A tryptophan on an acidic loop is the most distinctive residue of this site on 3-methyl-2-oxobutanoate hydroxymethyltransferase from Mycobacteriaceae. Helices and short strands complete the surface, and the binder is a nanobody of 118 residues. All structures and binding effects described here are computed, and none is measured.

Target sequence: MRVIALDGGARAIIERLSSQPWGCARFLSVAEPRRNAEEQDWVSLLDTDGAVSSLAEELAAADVVVMVATTGGDAAAASIIGAASTVRAIMTAGVVVREGAAASQTVAVLRPLARVLVVSGHEEDVSDLLSALRA

Starting nanobody sequence: QVQLQESGGGLVQPGGSLRLSCIASGRIFSISEMGWFRQVPGKERTFVSGILAKDGFAYYVNSVKGRFTISRDRAKNTVYLQMNSLKPEDTAVYYCAAKERGTRDSYWGQGTQVTVSS

Predicted starting complex, target first:
Amino acid sequence: MRVIALDGGARAIIERLSSQPWGCARFLSVAEPRRNAEEQDWVSLLDTDGAVSSLAEELAAADVVVMVATTGGDAAAASIIGAASTVRAIMTAGVVVREGAAASQTVAVLRPLARVLVVSGHEEDVSDLLSALRA
Amino acid sequence: QVQLQESGGGLVQPGGSLRLSCIASGRIFSISEMGWFRQVPGKERTFVSGILAKDGFAYYVNSVKGRFTISRDRAKNTVYLQMNSLKPEDTAVYYCAAKERGTRDSYWGQGTQVTVSS
């Protein structure tokens, strides 16, 4: 399982979760998350220690991808990760942790891509989803 | 030190086809992925398609799926973008790009203009 944070808020969540003993989960974040979906560069991933990893190498070893976002998640990165995962037949799930009702570009991108999409105001829904996916 | 050179851009009518080529030279063994981006004047570059160096696995932004095909000739260190069923919204400068393994560093070509108009 690969758990990928799409923004700084999501990075903080997964860093807290990564301190727990997970059996089969690797926690990553998108390097330099973008604020605007029209601003695009290649997706680079960072592990919890800040080491750079490639999306290509991570997906080659993944059976499940979980994308985590808060308000302002990188919708362009979500689209690229989702497209690459779909072509590899990798099961994709999403958790968007936000307060408020505004639809986000990230939710719109994830809805057709993710087999499971949770939109919640609660951080614990991330850990609940990971447990349900047997991380 | 990777150099990328694009070719194959031009003017084409809607519904037409073009094939872009990108030749990589220099220290190409460190490249993990190659791909195509495009840029409309006044906007940032956007991802179009990528191909993994290790296994040749290809992927696309949704707006070009079924119309564009990325491929490679490993012996010639060349990546191609076959663009079919072109639309006016595909009009852009197309950049070849290469991503270096284990870093955030990328290499870019100078771009090739694709214009789709009646």

Numbering runs sequentially along each chain and follows no antibody scheme. In the starting model, binder residues E33, F37, A97 and K99 surround the tryptophan, target W42, while CDR2 lies against a target helix spanning I80 to R88. Every mutation is in the binder, and each mutant is compared with the template, the best design up to that point.

The first mutant combines I to T at position 28, D to F at position 55 and K to H at position 99, and is predicted to be level with the template. Position 28, in CDR1, has no stable target contact in either form. In CDR2, F55 gives up the salt bridge from D55 to target R88. In CDR3, H99 keeps the lysine's packing on target W42 and hydrogen bond to S44, and also reaches S54. Losses and gains may cancel, and the template is retained.

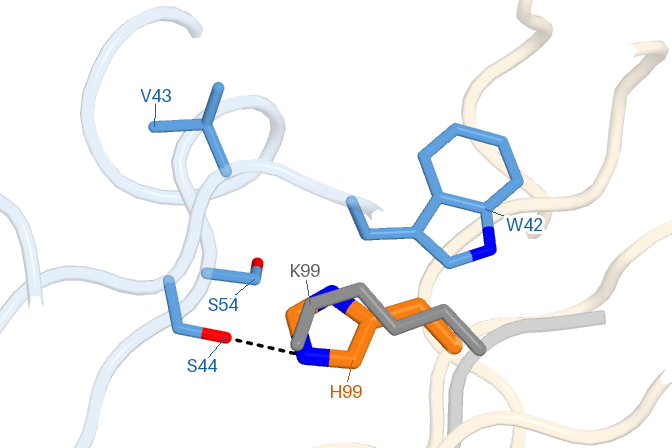
K to H at position 99 beside target W42, S44 and S54, with the old side chain gray, the new one orange and the target's residues blue. Only one of the repeated predictions is pictured each time, with dashes for its possible hydrogen bonds; a bond that most other predictions lack is treated as absent in the text.

For F to Y at position 57, G to R at position 102 and T to R at position 103, predicted binding improves. Y57, in CDR2, rests on target V87 and R88 as the phenylalanine did, and the two CDR3 arginines, like their predecessors, only graze the strand surface around target V52. Elsewhere, binder E33 gains a hydrogen bond to the backbone of target A56, and the backbone of binder F47 gains one to target Q40. No single mutation can be credited, and all three enter the template.

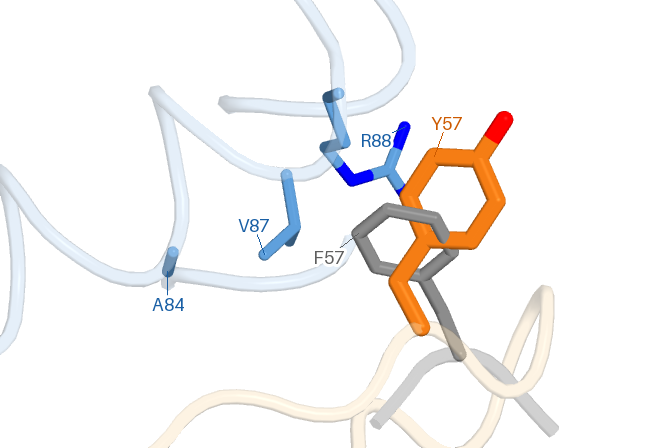
F to Y at position 57 beside target A84, V87 and R88.

With E to Y at position 33 and Y to F at position 57, the binder is expected to hold the target far more loosely. No reliable pose emerges, so the new contacts are unknown. In the template, E33 of CDR1 lies against target W42, L55 and A56, and Y57 covers V87 and R88. Either change could be responsible, and neither is kept.

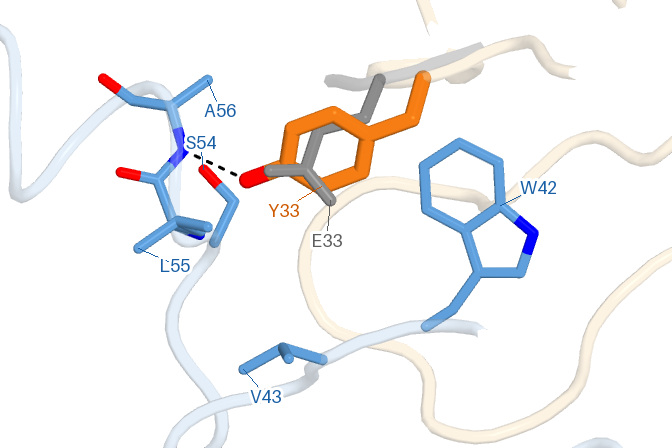
E to Y at position 33 near target W42, L55 and A56.

Upon mutation of E to Y at position 33 alone, the complex is predicted to form far less readily. The model again finds no dependable pose, so this change suffices to disrupt the present template. A ring in place of the flexible glutamate may fit poorly between target W42 and A56 with the current neighboring side chains. E33 stays.

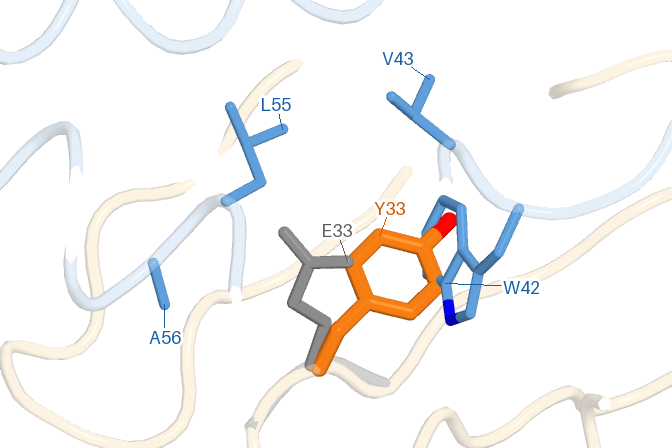
E to Y at position 33, laid onto the template's pose, near target W42, L55 and A56.

The prediction for Y to F at position 59 falls far below the template. Y59, in CDR2, lies on target A83, A84 and V87, and the mutant cannot be placed with confidence. Only a hydroxyl is removed, and it has no evident hydrogen bond to the target, so the contacts do not explain the loss. The mutation is discarded.

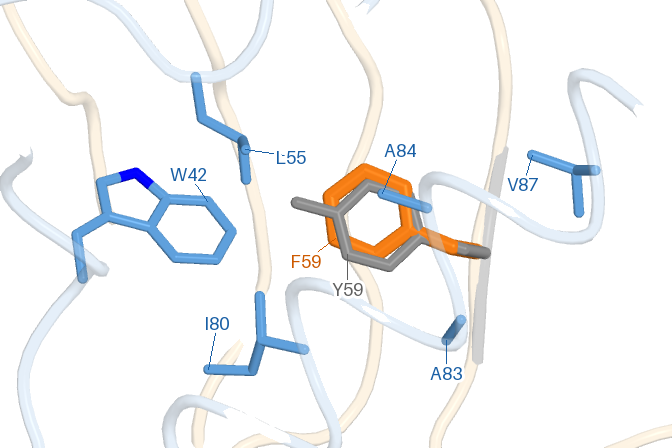
Y to F at position 59, laid onto the template's pose, near target W42, A83, A84 and V87.

For Y to F at position 57 alone, predicted binding weakens. The pose shifts, and the ring leaves target R88 to lie on A83, A84 and V87. Binder E33 loses its hydrogen bond to the target backbone, and framework R45 loses a salt bridge to target E39. The hydroxyl plausibly suits the polar surroundings of R88 and helps keep the ring in register. Y57 is retained.

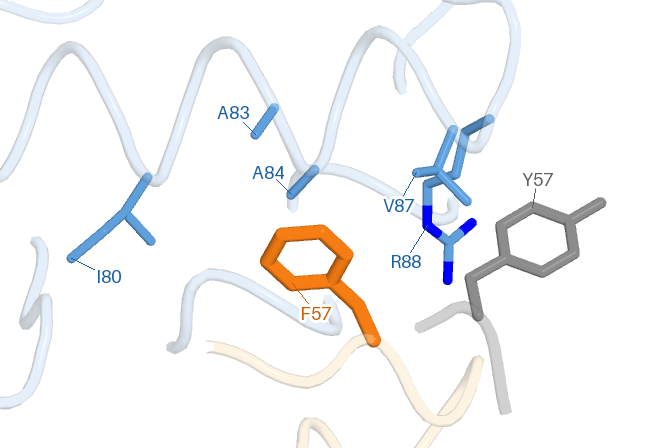
Y to F at position 57 beside target A83, A84, V87 and R88.

Once G to R at position 50 is introduced, the binder is expected to attach far more weakly. This CDR2 glycine just brushes target W42, and the arginine mutant has no convincing pose. A long, charged side chain probably finds neither room nor a partner beside the tryptophan. The glycine stays.

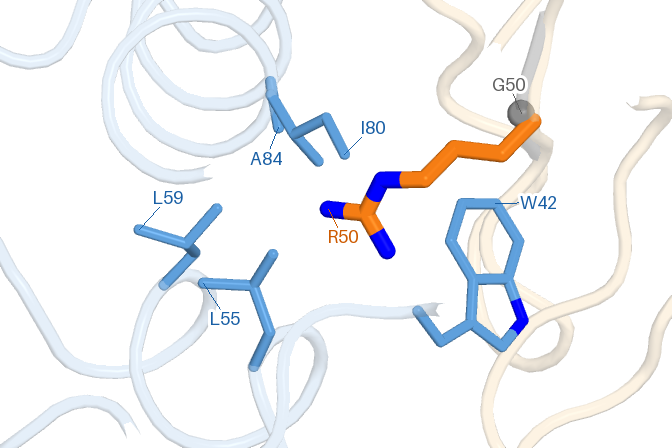
G to R at position 50, laid onto the template's pose, near target W42, L55 and I80.

Upon mutation of Y to M at position 59, the modelled complex forms far less readily. Methionine is hydrophobic but lacks the flat ring that covers target A83, A84 and V87, and no pose is resolved. Shape may matter, although the phenylalanine result shows that a ring alone is not enough in this template, which remains unchanged.

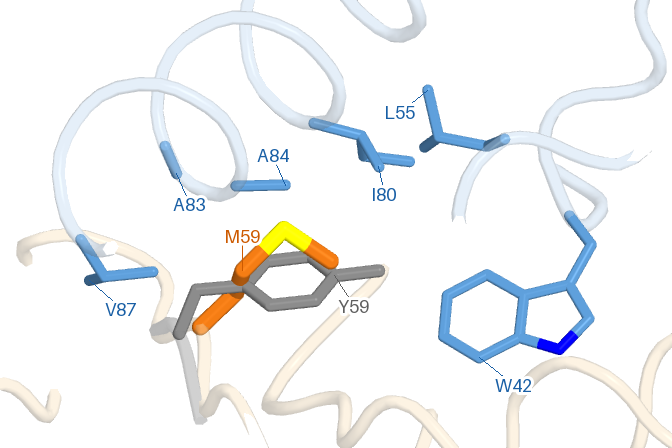
Y to M at position 59, laid onto the template's pose, near target A83, A84 and V87.

The computed ranking places K to L at position 99 far below the template. K99 lies along target W42 and hydrogen bonds to S44, whereas the leucine mutant has no reliable pose. Leucine offers carbon for packing but cannot make that bond. Since histidine preserved it earlier, a polar group seems more important here than a full positive charge. K99 is kept.

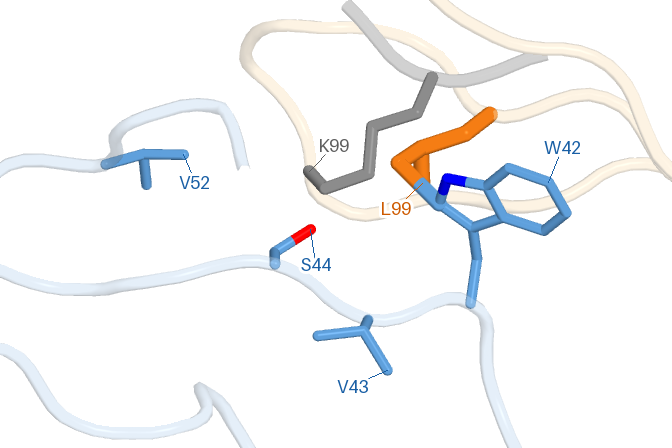
K to L at position 99 near target W42, S44 and V52.

For L to K at position 52, Y to W at position 57 and R to S at position 104, predicted binding is far weaker. The mutant has no trustworthy pose. In the template, L52 of CDR2 touches target A56 and R88, so a lysine would bring like charges together. Tryptophan enlarges the ring next to V87. Serine is probably too short to replace R104 of CDR3, which rests on target A31 and V52 and hydrogen bonds to the E32 backbone. These effects cannot be separated, and all three mutations are dropped.

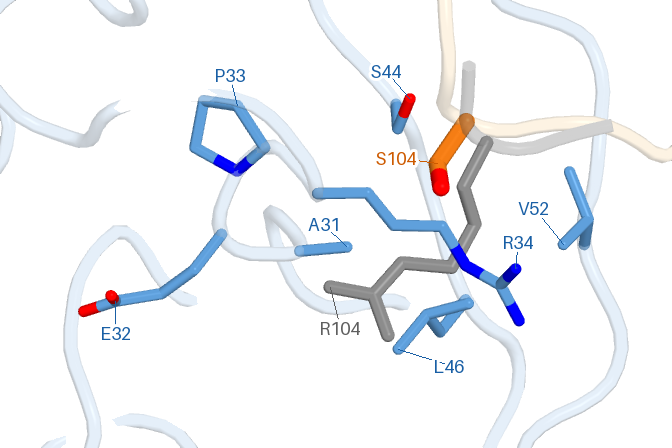
R to S at position 104, laid onto the template's pose, near target A31, E32 and V52.

With R to H at position 101, the binder is expected to bind about as before. H101, in CDR3, still contacts target S54 and E57 but lacks the arginine's salt bridge to E57. That ion pair apparently contributes little, as is common for charges exposed to water. The template keeps R101.

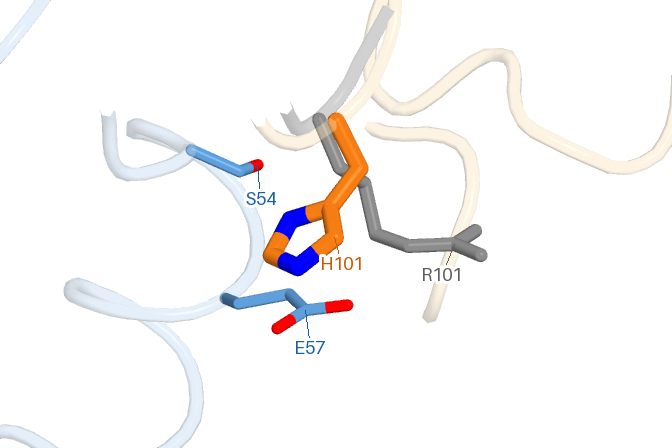
R to H at position 101 beside target S54 and E57.

Upon mutation of Y to E at position 59, the complex is predicted to form far less readily. No dependable pose is found. The nonpolar patch of target A83, A84 and V87 offers nothing to compensate a carboxylate, which probably adds to the cost of losing the ring. Y59 remains.

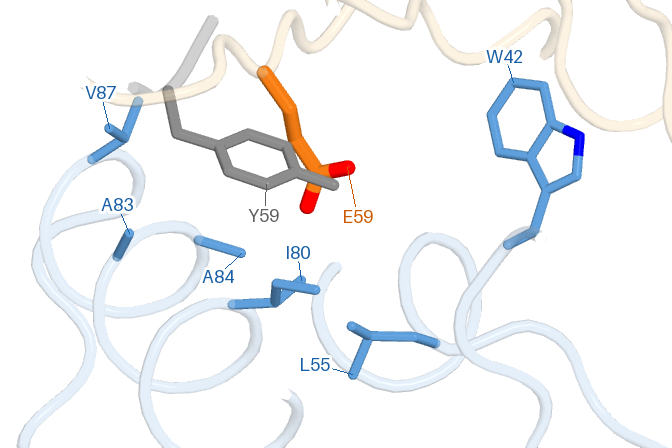
Y to E at position 59 near target A83, A84 and V87.

The prediction for L to E at position 52 stands far above the template. Leucine merely rested against target A56 and R88. Glutamate keeps the A56 contact and forms a salt bridge with R88, which binder D55 also engages. Charge complementarity is the likely source of the gain, consistent with the poor showing of the mutant containing K52. E52 enters the template.

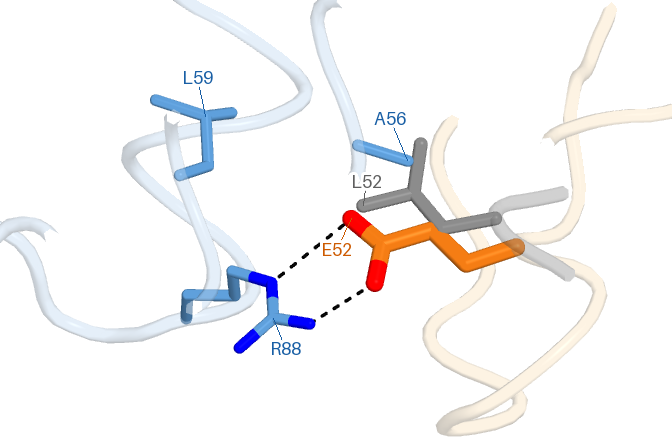
L to E at position 52 beside target A56 and R88.

For E to Y at position 33 together with Y to F at position 59, predicted binding improves. Y33 packs against target W42, L55 and A56 and preserves a hydrogen bond to the A56 backbone, though the glutamate's hydrogen bond to W42 is gone. F59 still covers A83, A84 and V87 and now also reaches W42. The backbone of binder A97 gains a hydrogen bond to W42, while E52 loses contact with A56.

Each mutation was heavily penalized alone in the earlier template. The two rings may fit around the tryptophan only as a pair, or E52 may anchor the pose enough to accommodate them. Both are carried forward.

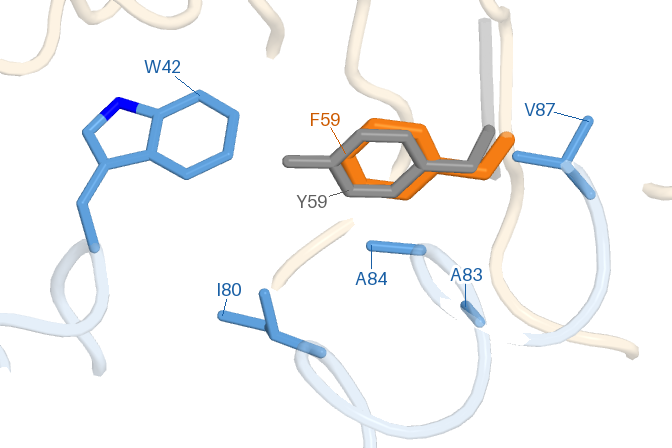
Y to F at position 59 beside target W42, A83, A84 and V87.

Once D to V at position 55, K to Y at position 99 and R to P at position 104 are introduced, the binder is expected to bind far more loosely. There is no reliable pose. Valine cannot form the salt bridge to target R88, tyrosine adds bulk beside W42 and S44, and proline cannot supply the arginine's hydrogen bond to the E32 backbone. The individual costs are unknown, and the template stands.

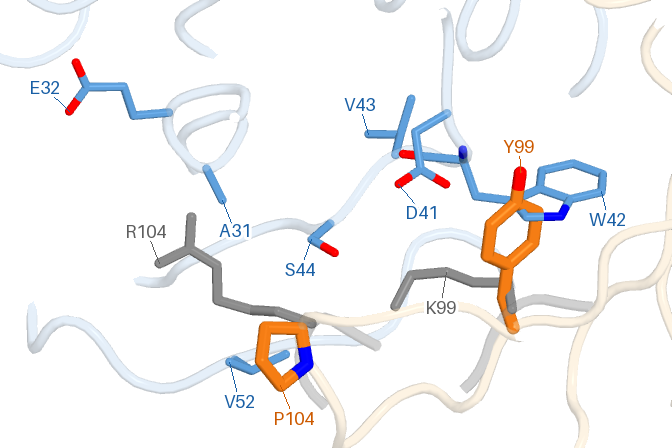
K to Y at position 99 and R to P at position 104, laid onto the template's pose, near target E32, W42, S44 and V52.

Upon mutation of Y to W at position 33, G to W at position 50 and F to T at position 59, the modelled complex forms far less readily. No convincing pose appears. All three positions border target W42, where two added tryptophans probably cause crowding, and threonine would cover little of the helix at A83 to V87. None can be singled out, and none is kept.

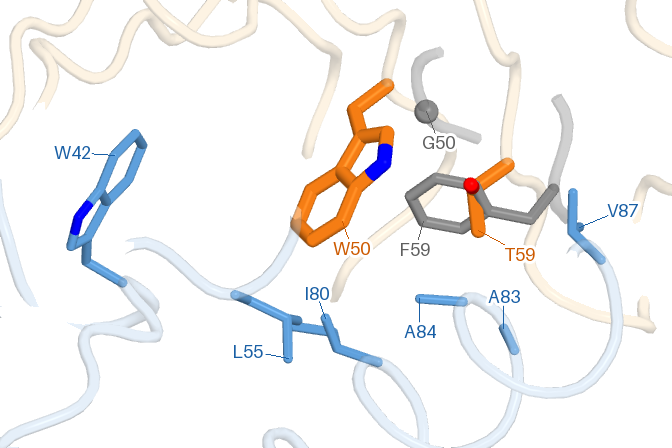
F to T at position 59 and G to W at position 50 near target W42, A83, A84 and V87.

The computed ranking places F to Y at position 59 far below the template. Y59 retains the contacts with target A83, A84 and V87 but no longer reaches W42. Binder A97 loses its hydrogen bond to W42, and R104 moves off target E32 and V52 toward L46. With Y33 and E52 present, the hydroxyl apparently prevents close packing around the tryptophan, reversing the preference of the earlier template. F59 is retained.

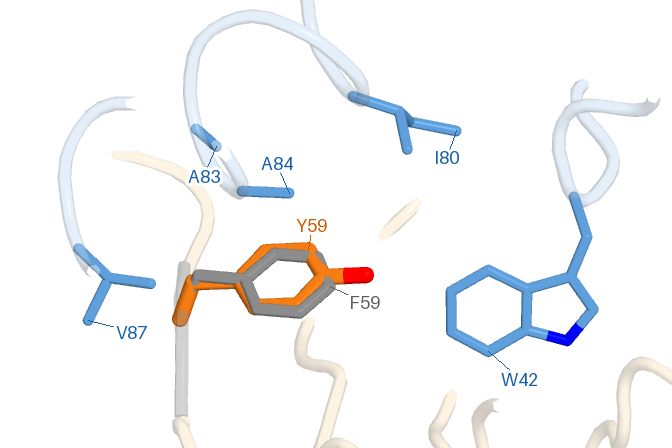
F to Y at position 59 beside target W42, A83, A84 and V87.

The best design overall carries Y33, E52, Y57, F59, R102 and R103. It is predicted to bind far better than the starting nanobody, and its interface is modelled with confidence.

Final nanobody sequence: QVQLQESGGGLVQPGGSLRLSCIASGRIFSISYMGWFRQVPGKERTFVSGIEAKDGYAFYVNSVKGRFTISRDRAKNTVYLQMNSLKPEDTAVYYCAAKERRRRDSYWGQGTQVTVSS

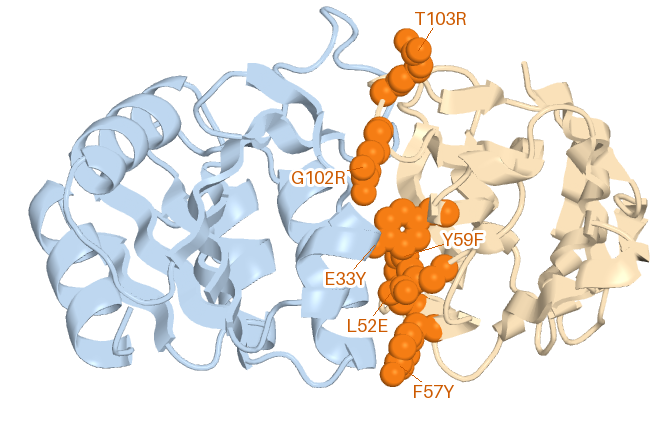
The final complex, with the target pale blue, the binder pale orange and the side chains that differ from the start shown as orange spheres.

The predictions favor a binder that encloses target W42 with Y33, F37, F47, F59, A97 and K99, with glycine left at position 50. Positions 33 and 59 are best chosen together: tyrosine at 59 is preferred alongside E33, and phenylalanine alongside Y33 in the E52 background. Target R88 is best met by acidic side chains, above all E52, with D55 in support and a tyrosine at position 57 lying over V87 and R88. Position 99 favors a side chain that can both pack on W42 and hydrogen bond to target S44. Framework residues 44 to 47 follow the acidic target loop, and R104 holds the backbone of target E32, while the salt bridge from position 101 to target E57 appears dispensable. The predictions argue against bulk at position 50, nonaromatic residues at 59, leucine at 99 and, less certainly, positive charge facing target R88.